The target is a PH domain-containing protein from Plasmodiidae, possibly just one domain of it. Its site combines strands and loops rich in lysine and arginine with a short helical stretch.

Target sequence: MFKMEIVNEGWVFKQSKYLKRLRKRYIILTKNFICSFKSEYYQGEKPTEILYLNKFTELTSMDDIRKIKSISSELGLEDIHLFNVCYNNRKILFATMDKDEKNKWIRHISKQMIRPTVLVNE

The binder is an antibody Fv, starting from: VH: EVQLQQSGAELVKPGASVKISCKASGYTFTDYFMNWVKQSRGKSLEWIGYISPFNGFANYNQRFKGKATLTVDKSSSTAYIQLNSLTSEDSAVYYCARELDDDDDDKEYWGQGTSVTVSS VL: DIVMTQTTSSLSASLGDRVTISCRASQDIENFLNWYQQKPDGTVKLLLYYADNLASGVPSRFSGSGSGTDYSLTISNLEPEDIATYYCQQAYSAPLTFGGGTKLEIK

The predicted pose of the binder on its target:
């Protein structure tokens, strides 16, 4: 079994590619990529998506009240916290149910994105 | 294999209520919204709403608020629609459908439909 | 509510034909457009999603096109199992709405 150095992991809602639907995913962050899974028992499982960090161009806190309300209504959840990445010209929205979890994800992802010179808040 | 098995046909009187079940198997029930769709004889499909089995939250087409109630039972992986105060306008086939997963199997699964006939 | 219009309610074609079914939305739906097939026995199947993405298990003779308010479903090389009613459906905003359907018959 190959062991990876995991920087951060946990459950989030991640936006799907075509339908832009927020889906519950178990996310693993390493030095080189983010993998998303349908289960926290991900070992040996095929990821739903692999996102290579060297292809990230932006990491942005999403604080727009209208967008937060829209996602809250979609999921039937209150007190959600949003952030975006831009990956190969694709904007991917993530949602957490805890502000500290959002800030933790932004902090860890930005640290692994040392190669990009700019982080942009919206 | 993903399957959605609906309860059998209903013949009911005006003013009654009916509860249709949709039992899911072959996937993690709580991961996907379940849609409900109505089709009256000779008519188009009509979206009733969806329910999240994760937290029981339902979002309804305004036309069906007060008519339809969506619920789930996580322990049996079953979604339900209850139709109240039935009239002849409620006679239709009712479908459940698991939403498409465009990150995975690119497939939407439909139940076989449940016929409801309201006869005076 | 977004109104989905399929002006052709019935269509006759011969085996092997190419047929095109049209659908118009009452506003821009940004390619959030699905196509469904309903067989005479009532069985409903998603054919295409997001205007032109083929759902799993759907034959490649089905294809989608369009943008904005105008969308089309094309069936090339028509086969007997393609006898069905075809519905477009917008997934842009709730309430989700379907077109009136186009019934395809073999002459």
């Amino acid at each position: 079994m190959f062991k990876m150095e995991i920087v951060n992991e946990g459950w989030v809602f991640k936006q799907s590619k075509y339908l832009k639907r927020l889906r519950k995913r178990y996310i693993i962050l390493t030095k080189n990529f983010i993998c998303s899974f349908k289960s926290e028992y991900y070992q040996g499982e095929k990821p739903t998506e692999i996102l290579y960090l060297n292809k990230f161009t932006e990491l942005t806190s999403m604080d727009d009240i209208r967008k937060i309300k829209s996602i809250s209504s979609e999921l039937g959840l209150e007190d959600i916290h949003l952030f975006n990445v831009c990956y190969n010209n694709r904007k991917i929205l993530f949602a957490t149910m805890d502000k500290d979890e959002k800030n933790k994800w932004i902090r860890h992802i930005s640290k692994q994105m040392i190669r990009p010179t700019v982080l942009v808040n919206e | 294999e993903v399957q959605l098995q609906q309860s059998g046909a209903e013949l009911v009187k005006p003013g009654a209520s009916v509860k249709i079940s949709c039992k899911a198997s072959g996937y993690t029930f709580t991961d996907y919204f379940m849609n409900w769709v109505k089709q009256s004889r000779g008519k188009s499909l009509e979206w009733i709403g969806y329910i999240s089995p994760f937290n029981g939250f339902a979002n309804y087409n305004q036309r069906f608020k007060g008519k339809a109630t969506l619920t789930v039972d996580k322990s049996s992986s079953t979604a339900y629609i209850q139709l109240n105060s039935l009239t002849s306008e409620d006679s239709a086939v009712y479908y459940c459908a698991r939403e498409l997963d465009d990150d995975d199997d690119d497939k939407e699964y439909w139940g076989q439909g449940t016929s409801v006939t309201v006869s005076s | 509510d977004i109104v989905m219009t399929q002006t052709t309610s019935s269509l006759s074609a011969s085996l092997g034909d190419r047929v095109t079914i049209s659908c118009r939305a009452s506003q821009d739906i940004e390619n959030f457009l699905n196509w469904y097939q309903q067989k005479p026995d009532g069985t409903v199947k998603l054919l295409l999603y997001y205007a032109d993405n083929l759902a799993s298990g759907v034959p490649s003779r089905f294809s989608g096109s369009g943008s904005g308010t105008d969308y089309s479903l094309t069936i090339s090389n028509l086969e007997p199992e393609d006898i069905a009613t075809y519905y477009c459906q917008q997934a842009y905003s709730a309430p989700l709405t379907f077109g009136g359907g186009t019934k395809l018959e073999i002459k």

Binder residues carry H: or L: for the heavy or light chain, and target residues have no prefix. Numbering is sequential along each chain. All structures and outcomes here come from computation, not experiment. Each design is built on, and compared with, the best so far, the incumbent.

## Design 1: H:102

Changing H: aspartate 102 to glutamine gives a poorer predicted binder. In CDR-H3, H:Asp102 forms a salt bridge with Arg23, hydrogen-bonds to Ser16 and the backbone of Tyr18 and Leu19, and packs against that loop. Glutamine only grazes the area. Its neutral amide probably cannot replace a carboxylate held between an arginine and a backbone loop.

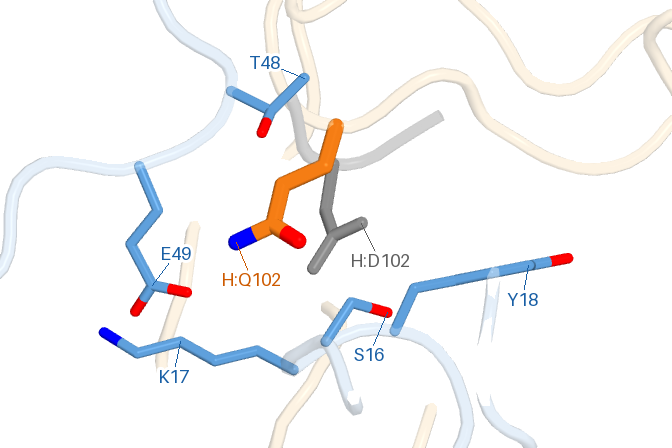
H: aspartate 102 to glutamine near Ser16, Lys17, Tyr18 and Thr48, with the old binder overlaid on the new pose, the old side chain gray, the new one orange and target residues blue. The close-ups each come from a single predicted structure, whose polar contacts are dashed; some don't hold up in repeat predictions, and the text doesn't count them.

## Design 2: H:57 and H:102

With H: phenylalanine 57 to lysine and H: aspartate 102 to glutamate, predicted affinity falls. The lysine, in CDR-H2, lies against Gly76 as the ring did, and glutamate reproduces the aspartate's contacts. Nearby, H:Asp103 loses its salt bridge to Arg25. That may be the cost, but neither change can be singled out.

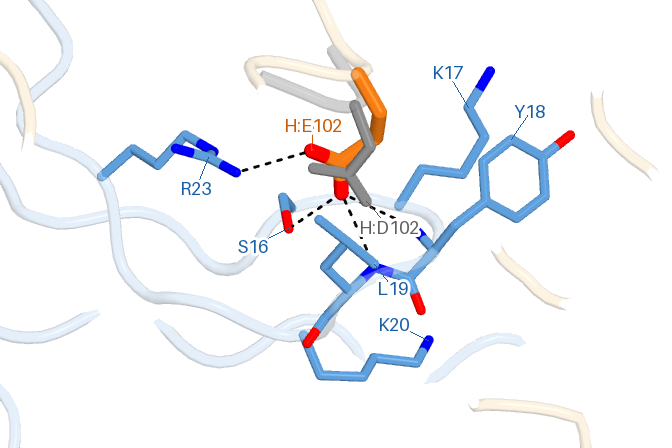
H: aspartate 102 to glutamate beside Ser16, Tyr18, Leu19 and Arg23.

## Design 3: H:101 and L:49

Pairing H: aspartate 101 to arginine with L: tyrosine 49 to phenylalanine is expected to reduce affinity sharply. H:Asp101 forms salt bridges with Arg23 and Arg25, and the framework residue L:Tyr49 rests on Tyr18. The new complex cannot be modelled reliably, so its contacts are unknown. A positive charge facing those arginines is the likelier culprit.

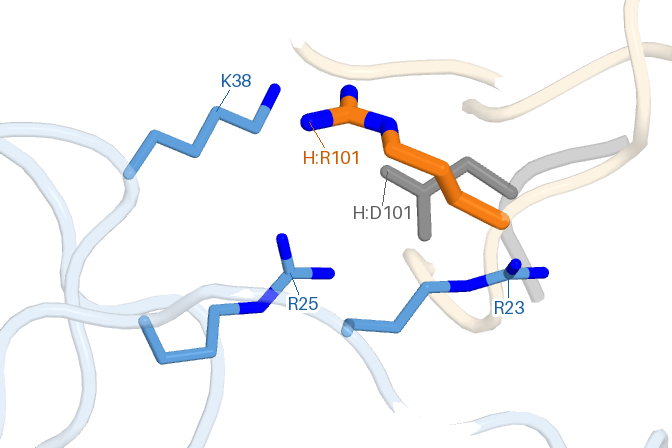
H: aspartate 101 to arginine with Arg23, Arg25 and Lys38.

## Design 4: H:31 and L:49

The design combining H: aspartate 31 to proline and L: tyrosine 49 to asparagine is predicted to bind more weakly. H:Asp31 only brushes Lys38, and proline makes no lasting contact. The small, polar asparagine gives up most of the packing on Tyr18, a plausible cost, though proline could also disturb CDR-H1.

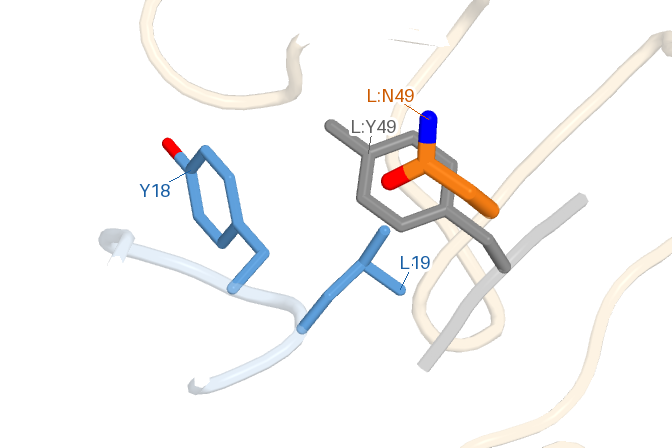
L: tyrosine 49 to asparagine near Tyr18 and Leu19.

## Design 5: H:52, H:102 and L:49

With H: serine 52 to tyrosine, H: aspartate 102 to glutamate and L: tyrosine 49 to leucine, predicted affinity rises. Serine makes no steady contact from CDR-H2, whereas tyrosine reaches the hydrophobic side chains of Phe13 and Leu75. Glutamate preserves the network around Arg23, and leucine still packs on Tyr18. The new aromatic packing is the most visible gain, although it is not tested alone. All three changes pass into the new incumbent.

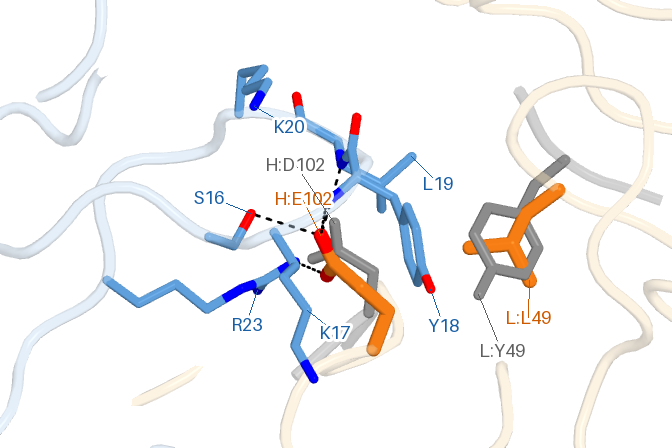
H: aspartate 102 to glutamate and L: tyrosine 49 to leucine around Ser16, Tyr18, Leu19 and Arg23.

## Design 6: H:55 and H:107

Changing H: asparagine 55 to threonine and H: lysine 107 to glutamine is expected to enhance affinity. Asparagine hydrogen-bonds to the backbone of Leu75 and Gly76. Threonine keeps the Leu75 bond and packs on Gly76 and Leu77, as suits a side chain with both hydroxyl and methyl groups. H:Asn59 also gains a bond to the Ser73 backbone. Neither residue at H:107 holds a contact, but shedding positive charge may help against so basic a site. Both changes are kept.

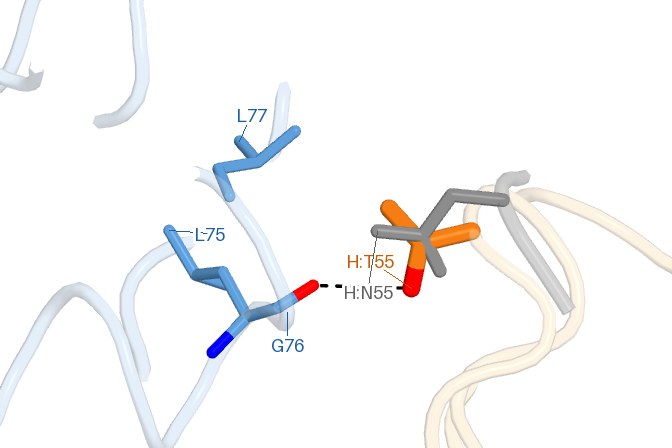
H: asparagine 55 to threonine against Leu75, Gly76 and Leu77.

## Design 7: H:59 and H:101

Together, H: asparagine 59 to arginine and H: aspartate 101 to tyrosine make a far poorer predicted binder. Arginine loses the bond to Ser73. Tyrosine packs on Arg23, Arg25 and Lys38 and forms backbone hydrogen bonds, but forfeits the aspartate's salt bridges, while H:Asp103 lets go of Ser16 and Lys17. The added packing apparently cannot repay these polar losses.

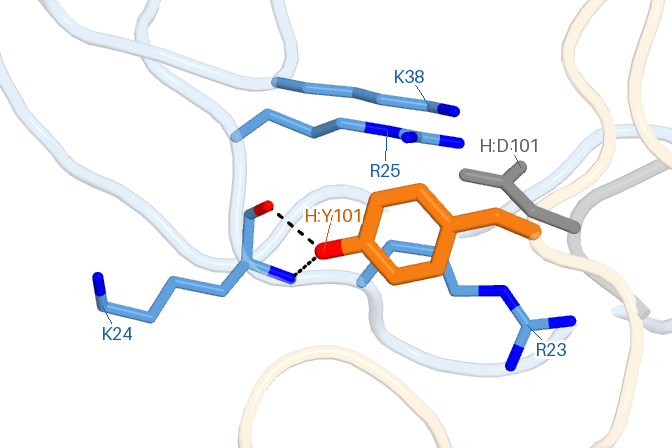
H: aspartate 101 to tyrosine among Arg23, Lys24, Arg25 and Lys38.

## Design 8: H:52

On changing H: tyrosine 52 to tryptophan, predicted affinity falls steeply. The indole still touches Phe13 and Leu75, but H:Phe33 loses Leu75 and H:Phe54 loses Lys24. The larger ring probably crowds its aromatic neighbours off the target.

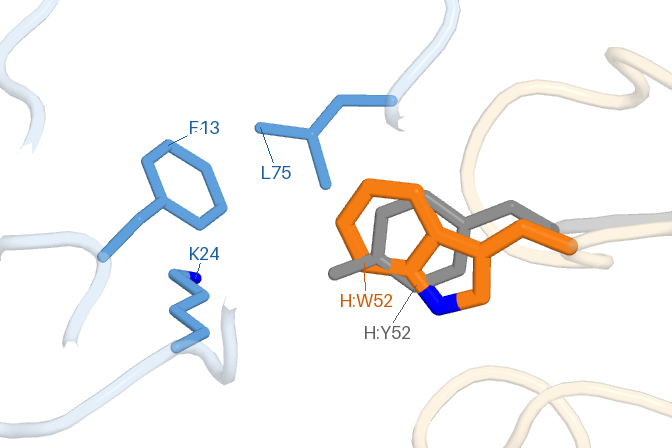
H: tyrosine 52 to tryptophan beside Phe13, Lys24 and Leu75.

## Design 9: H:101

A design with only H: aspartate 101 to methionine is predicted to bind more weakly. Methionine lies along Arg23 and Arg25, and its backbone bonds to Arg25, but the salt bridges are gone. H:Asp103 again shifts from Ser16 and Lys17 toward Lys38. The aspartate seems both to pair with the arginines and to position the loop.

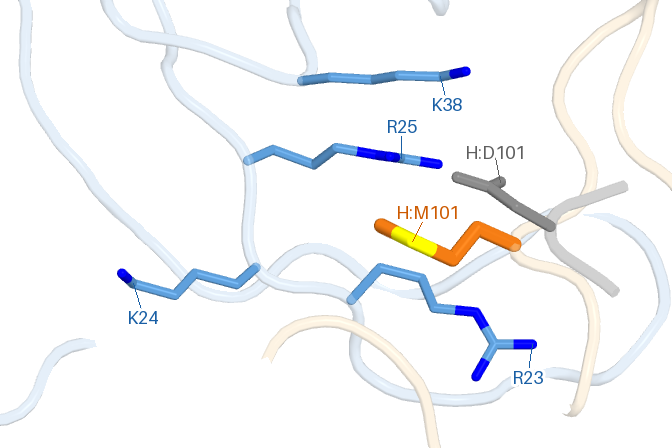
H: aspartate 101 to methionine with Arg23, Arg25 and Lys38.

## Design 10: H:99

Changing H: glutamate 99 to tyrosine is expected to reduce affinity greatly. This CDR-H3 glutamate bridges Arg21 and Arg23 and packs on Leu19. Tyrosine merely rests on Arg21, which H:Phe33 no longer contacts. A neutral ring appears to be a poor substitute for a charge shared between arginines.

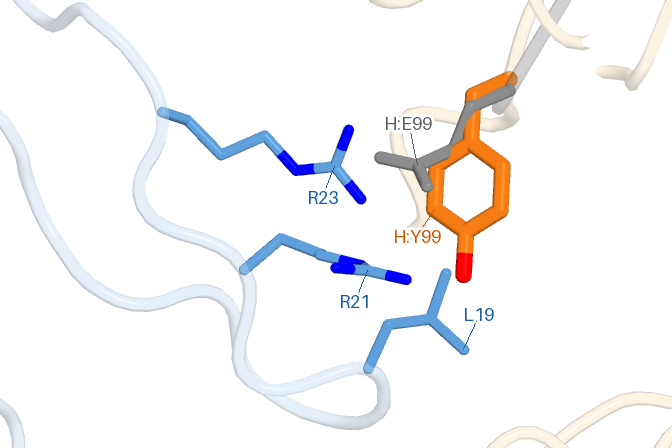
H: glutamate 99 to tyrosine near Leu19, Arg21 and Arg23.

## Design 11: H:57

On its own, H: phenylalanine 57 to lysine yields a better predicted binder and the next incumbent. Phenylalanine packs on Ser73 and Gly76. Lysine retains Gly76 and hydrogen-bonds to the side chain and backbone of Ser73, which seemingly outweighs the lost contacts of H:Tyr50 with Glu74 and H:Phe33 with Leu75. In design 2 the same lysine makes no such bonds, so its value may depend on the CDR-H2 changes adopted since.

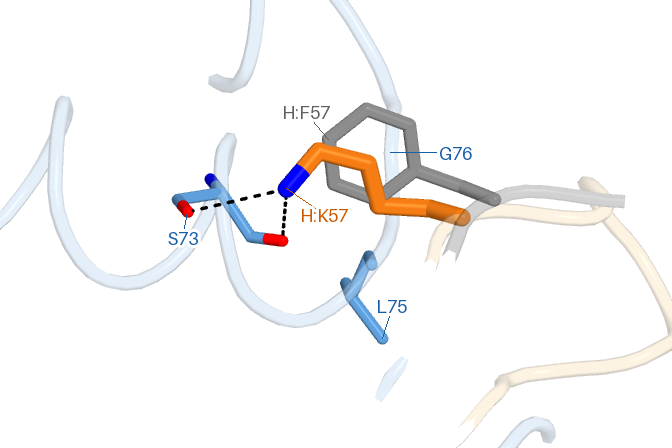
H: phenylalanine 57 to lysine beside Ser73, Leu75 and Gly76.

## Design 12: H:52 and H:101

With H: tyrosine 52 to phenylalanine and H: aspartate 101 to glutamate, the design is predicted to bind far more weakly. Phenylalanine keeps the packing on Phe13 and Leu75. Glutamate still pairs with Arg25 but trades the Arg23 salt bridge for Lys38, and H:Asp103 leaves Ser16 and Lys17. The longer acid may put the loop out of register.

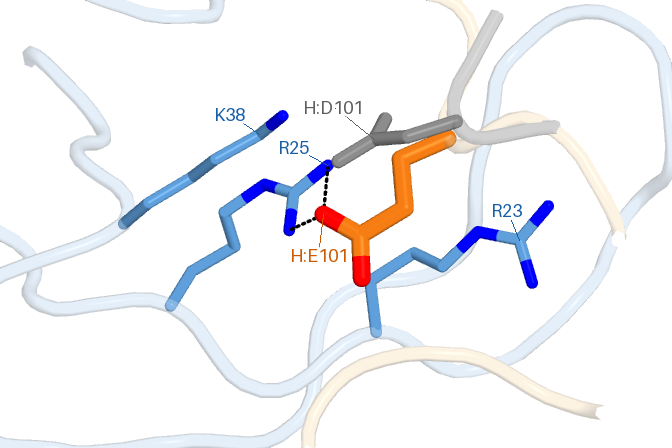
H: aspartate 101 to glutamate with Arg23, Arg25 and Lys38.

## Design 13: H:101

When H: aspartate 101 to glutamate is the sole change, predicted affinity falls. Glutamate again swaps its Arg23 salt bridge for Lys38, while H:Asp104 loses Lys38 and H:Asp103 loses Lys14. Length thus appears to matter as well as charge. The drop is smaller than in design 12, suggesting that the H:Tyr52 hydroxyl contributes, although no target contact explains how.

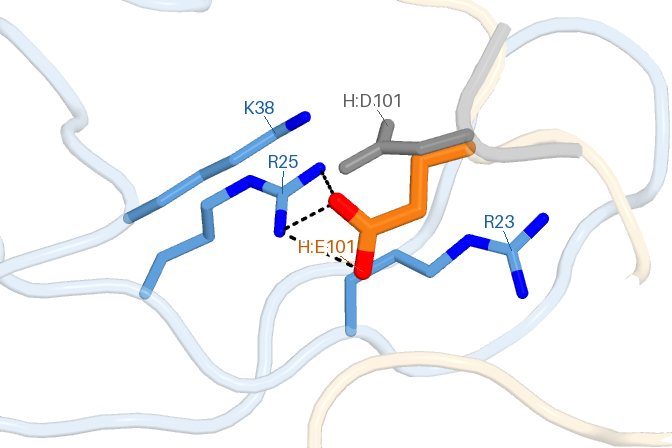
H: aspartate 101 to glutamate, alone, among Arg23, Arg25 and Lys38.

## Design 14: H:105 and L:53

Changing H: aspartate 105 to glutamate and L: asparagine 53 to tyrosine leaves predicted affinity essentially unchanged. Glutamate reaches Lys46 for a salt bridge where aspartate has no steady contact. Tyrosine, in CDR-L2, keeps the packing on Tyr18 but loses the asparagine's hydrogen bond. These effects may cancel or both be small, and the incumbent stays.

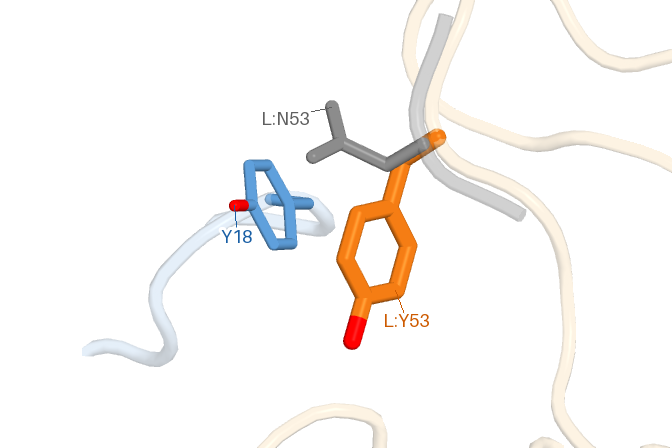
L: asparagine 53 to tyrosine against Tyr18.

## Design 15: H:101, L:32 and L:50

Combining H: aspartate 101 to tyrosine, L: phenylalanine 32 to tryptophan and L: tyrosine 50 to valine gives a poorer predicted binder. Tryptophan extends the CDR-L1 packing from Lys20 to Tyr18 and Leu19, and valine stays on Tyr18. H:Tyr101 again replaces salt bridges with packing and backbone bonds. Their loss is the probable cause, leaving the merit of the light-chain changes unresolved.

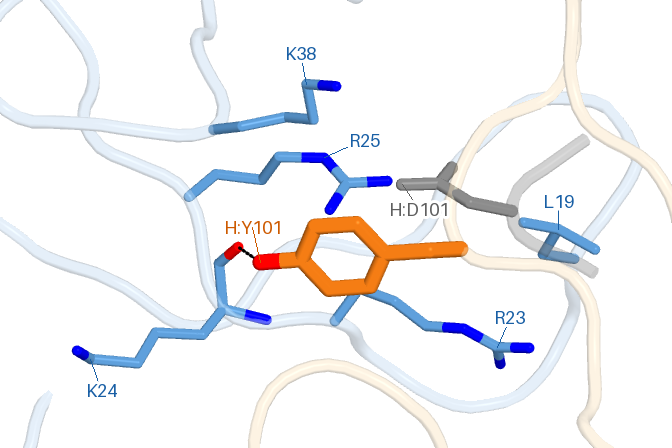
H: aspartate 101 to tyrosine near Arg23, Lys24, Arg25 and Lys38.

## Design 16: H:33 and H:102

With H: phenylalanine 33 to tryptophan and H: glutamate 102 to tyrosine, predicted affinity falls sharply. In CDR-H1, tryptophan keeps Arg21 but exchanges Glu74 for Leu75, and H:Lys57 loses its bonds to Ser73. Tyrosine abandons Arg23 and the Ser16 to Leu19 stretch to lie on Lys38 and Thr48. That echoes design 1, though either change could contribute.

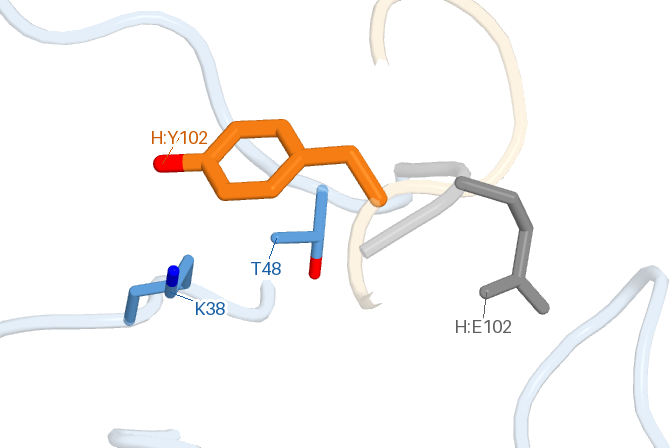
H: glutamate 102 to tyrosine near Lys38 and Thr48, with the old binder overlaid on the new pose.

## What the target wants

Design 11 is the best overall, with a confidently modelled interface and much higher predicted affinity than the start. It carries the new residues H:Tyr52, H:Thr55, H:Lys57, H:Glu102, H:Gln107 and L:Leu49.

Final sequence: VH: EVQLQQSGAELVKPGASVKISCKASGYTFTDYFMNWVKQSRGKSLEWIGYIYPFTGKANYNQRFKGKATLTVDKSSSTAYIQLNSLTSEDSAVYYCARELDEDDDDQEYWGQGTSVTVSS VL: DIVMTQTTSSLSASLGDRVTISCRASQDIENFLNWYQQKPDGTVKLLLLYADNLASGVPSRFSGSGSGTDYSLTISNLEPEDIATYYCQQAYSAPLTFGGGTKLEIK

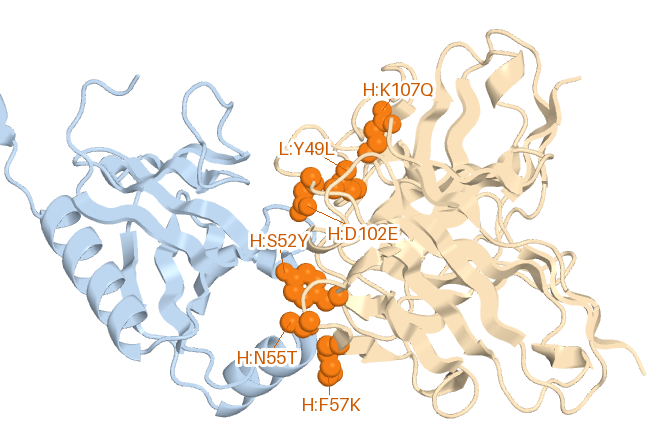
The final complex, with the target pale blue, the binder pale orange and side chains that differ from the start as orange spheres.

Above all, the predictions favor an acidic CDR-H3 against Arg21, Arg23 and Arg25: glutamate at H:99, specifically aspartate at H:101, and either acid at H:102 to grip the Ser16 to Leu19 stretch. H:Asp103 and H:Asp104 extend the pairing to Lys14 and Lys38.

In CDR-H2 they favor tyrosine at H:52 against Phe13 and Leu75, threonine at H:55 along Leu75 to Leu77, and, in that setting, lysine at H:57 and asparagine at H:59 bonding to Ser73. Tyr18 appears to want hydrophobic cover from L:49, where leucine serves.

They argue against neutral or positive replacements for the acids at H:99, H:101 and H:102, a longer acid at H:101, and tryptophan or probably phenylalanine at H:52. In these models, extra packing does not make up for losing a well-placed carboxylate.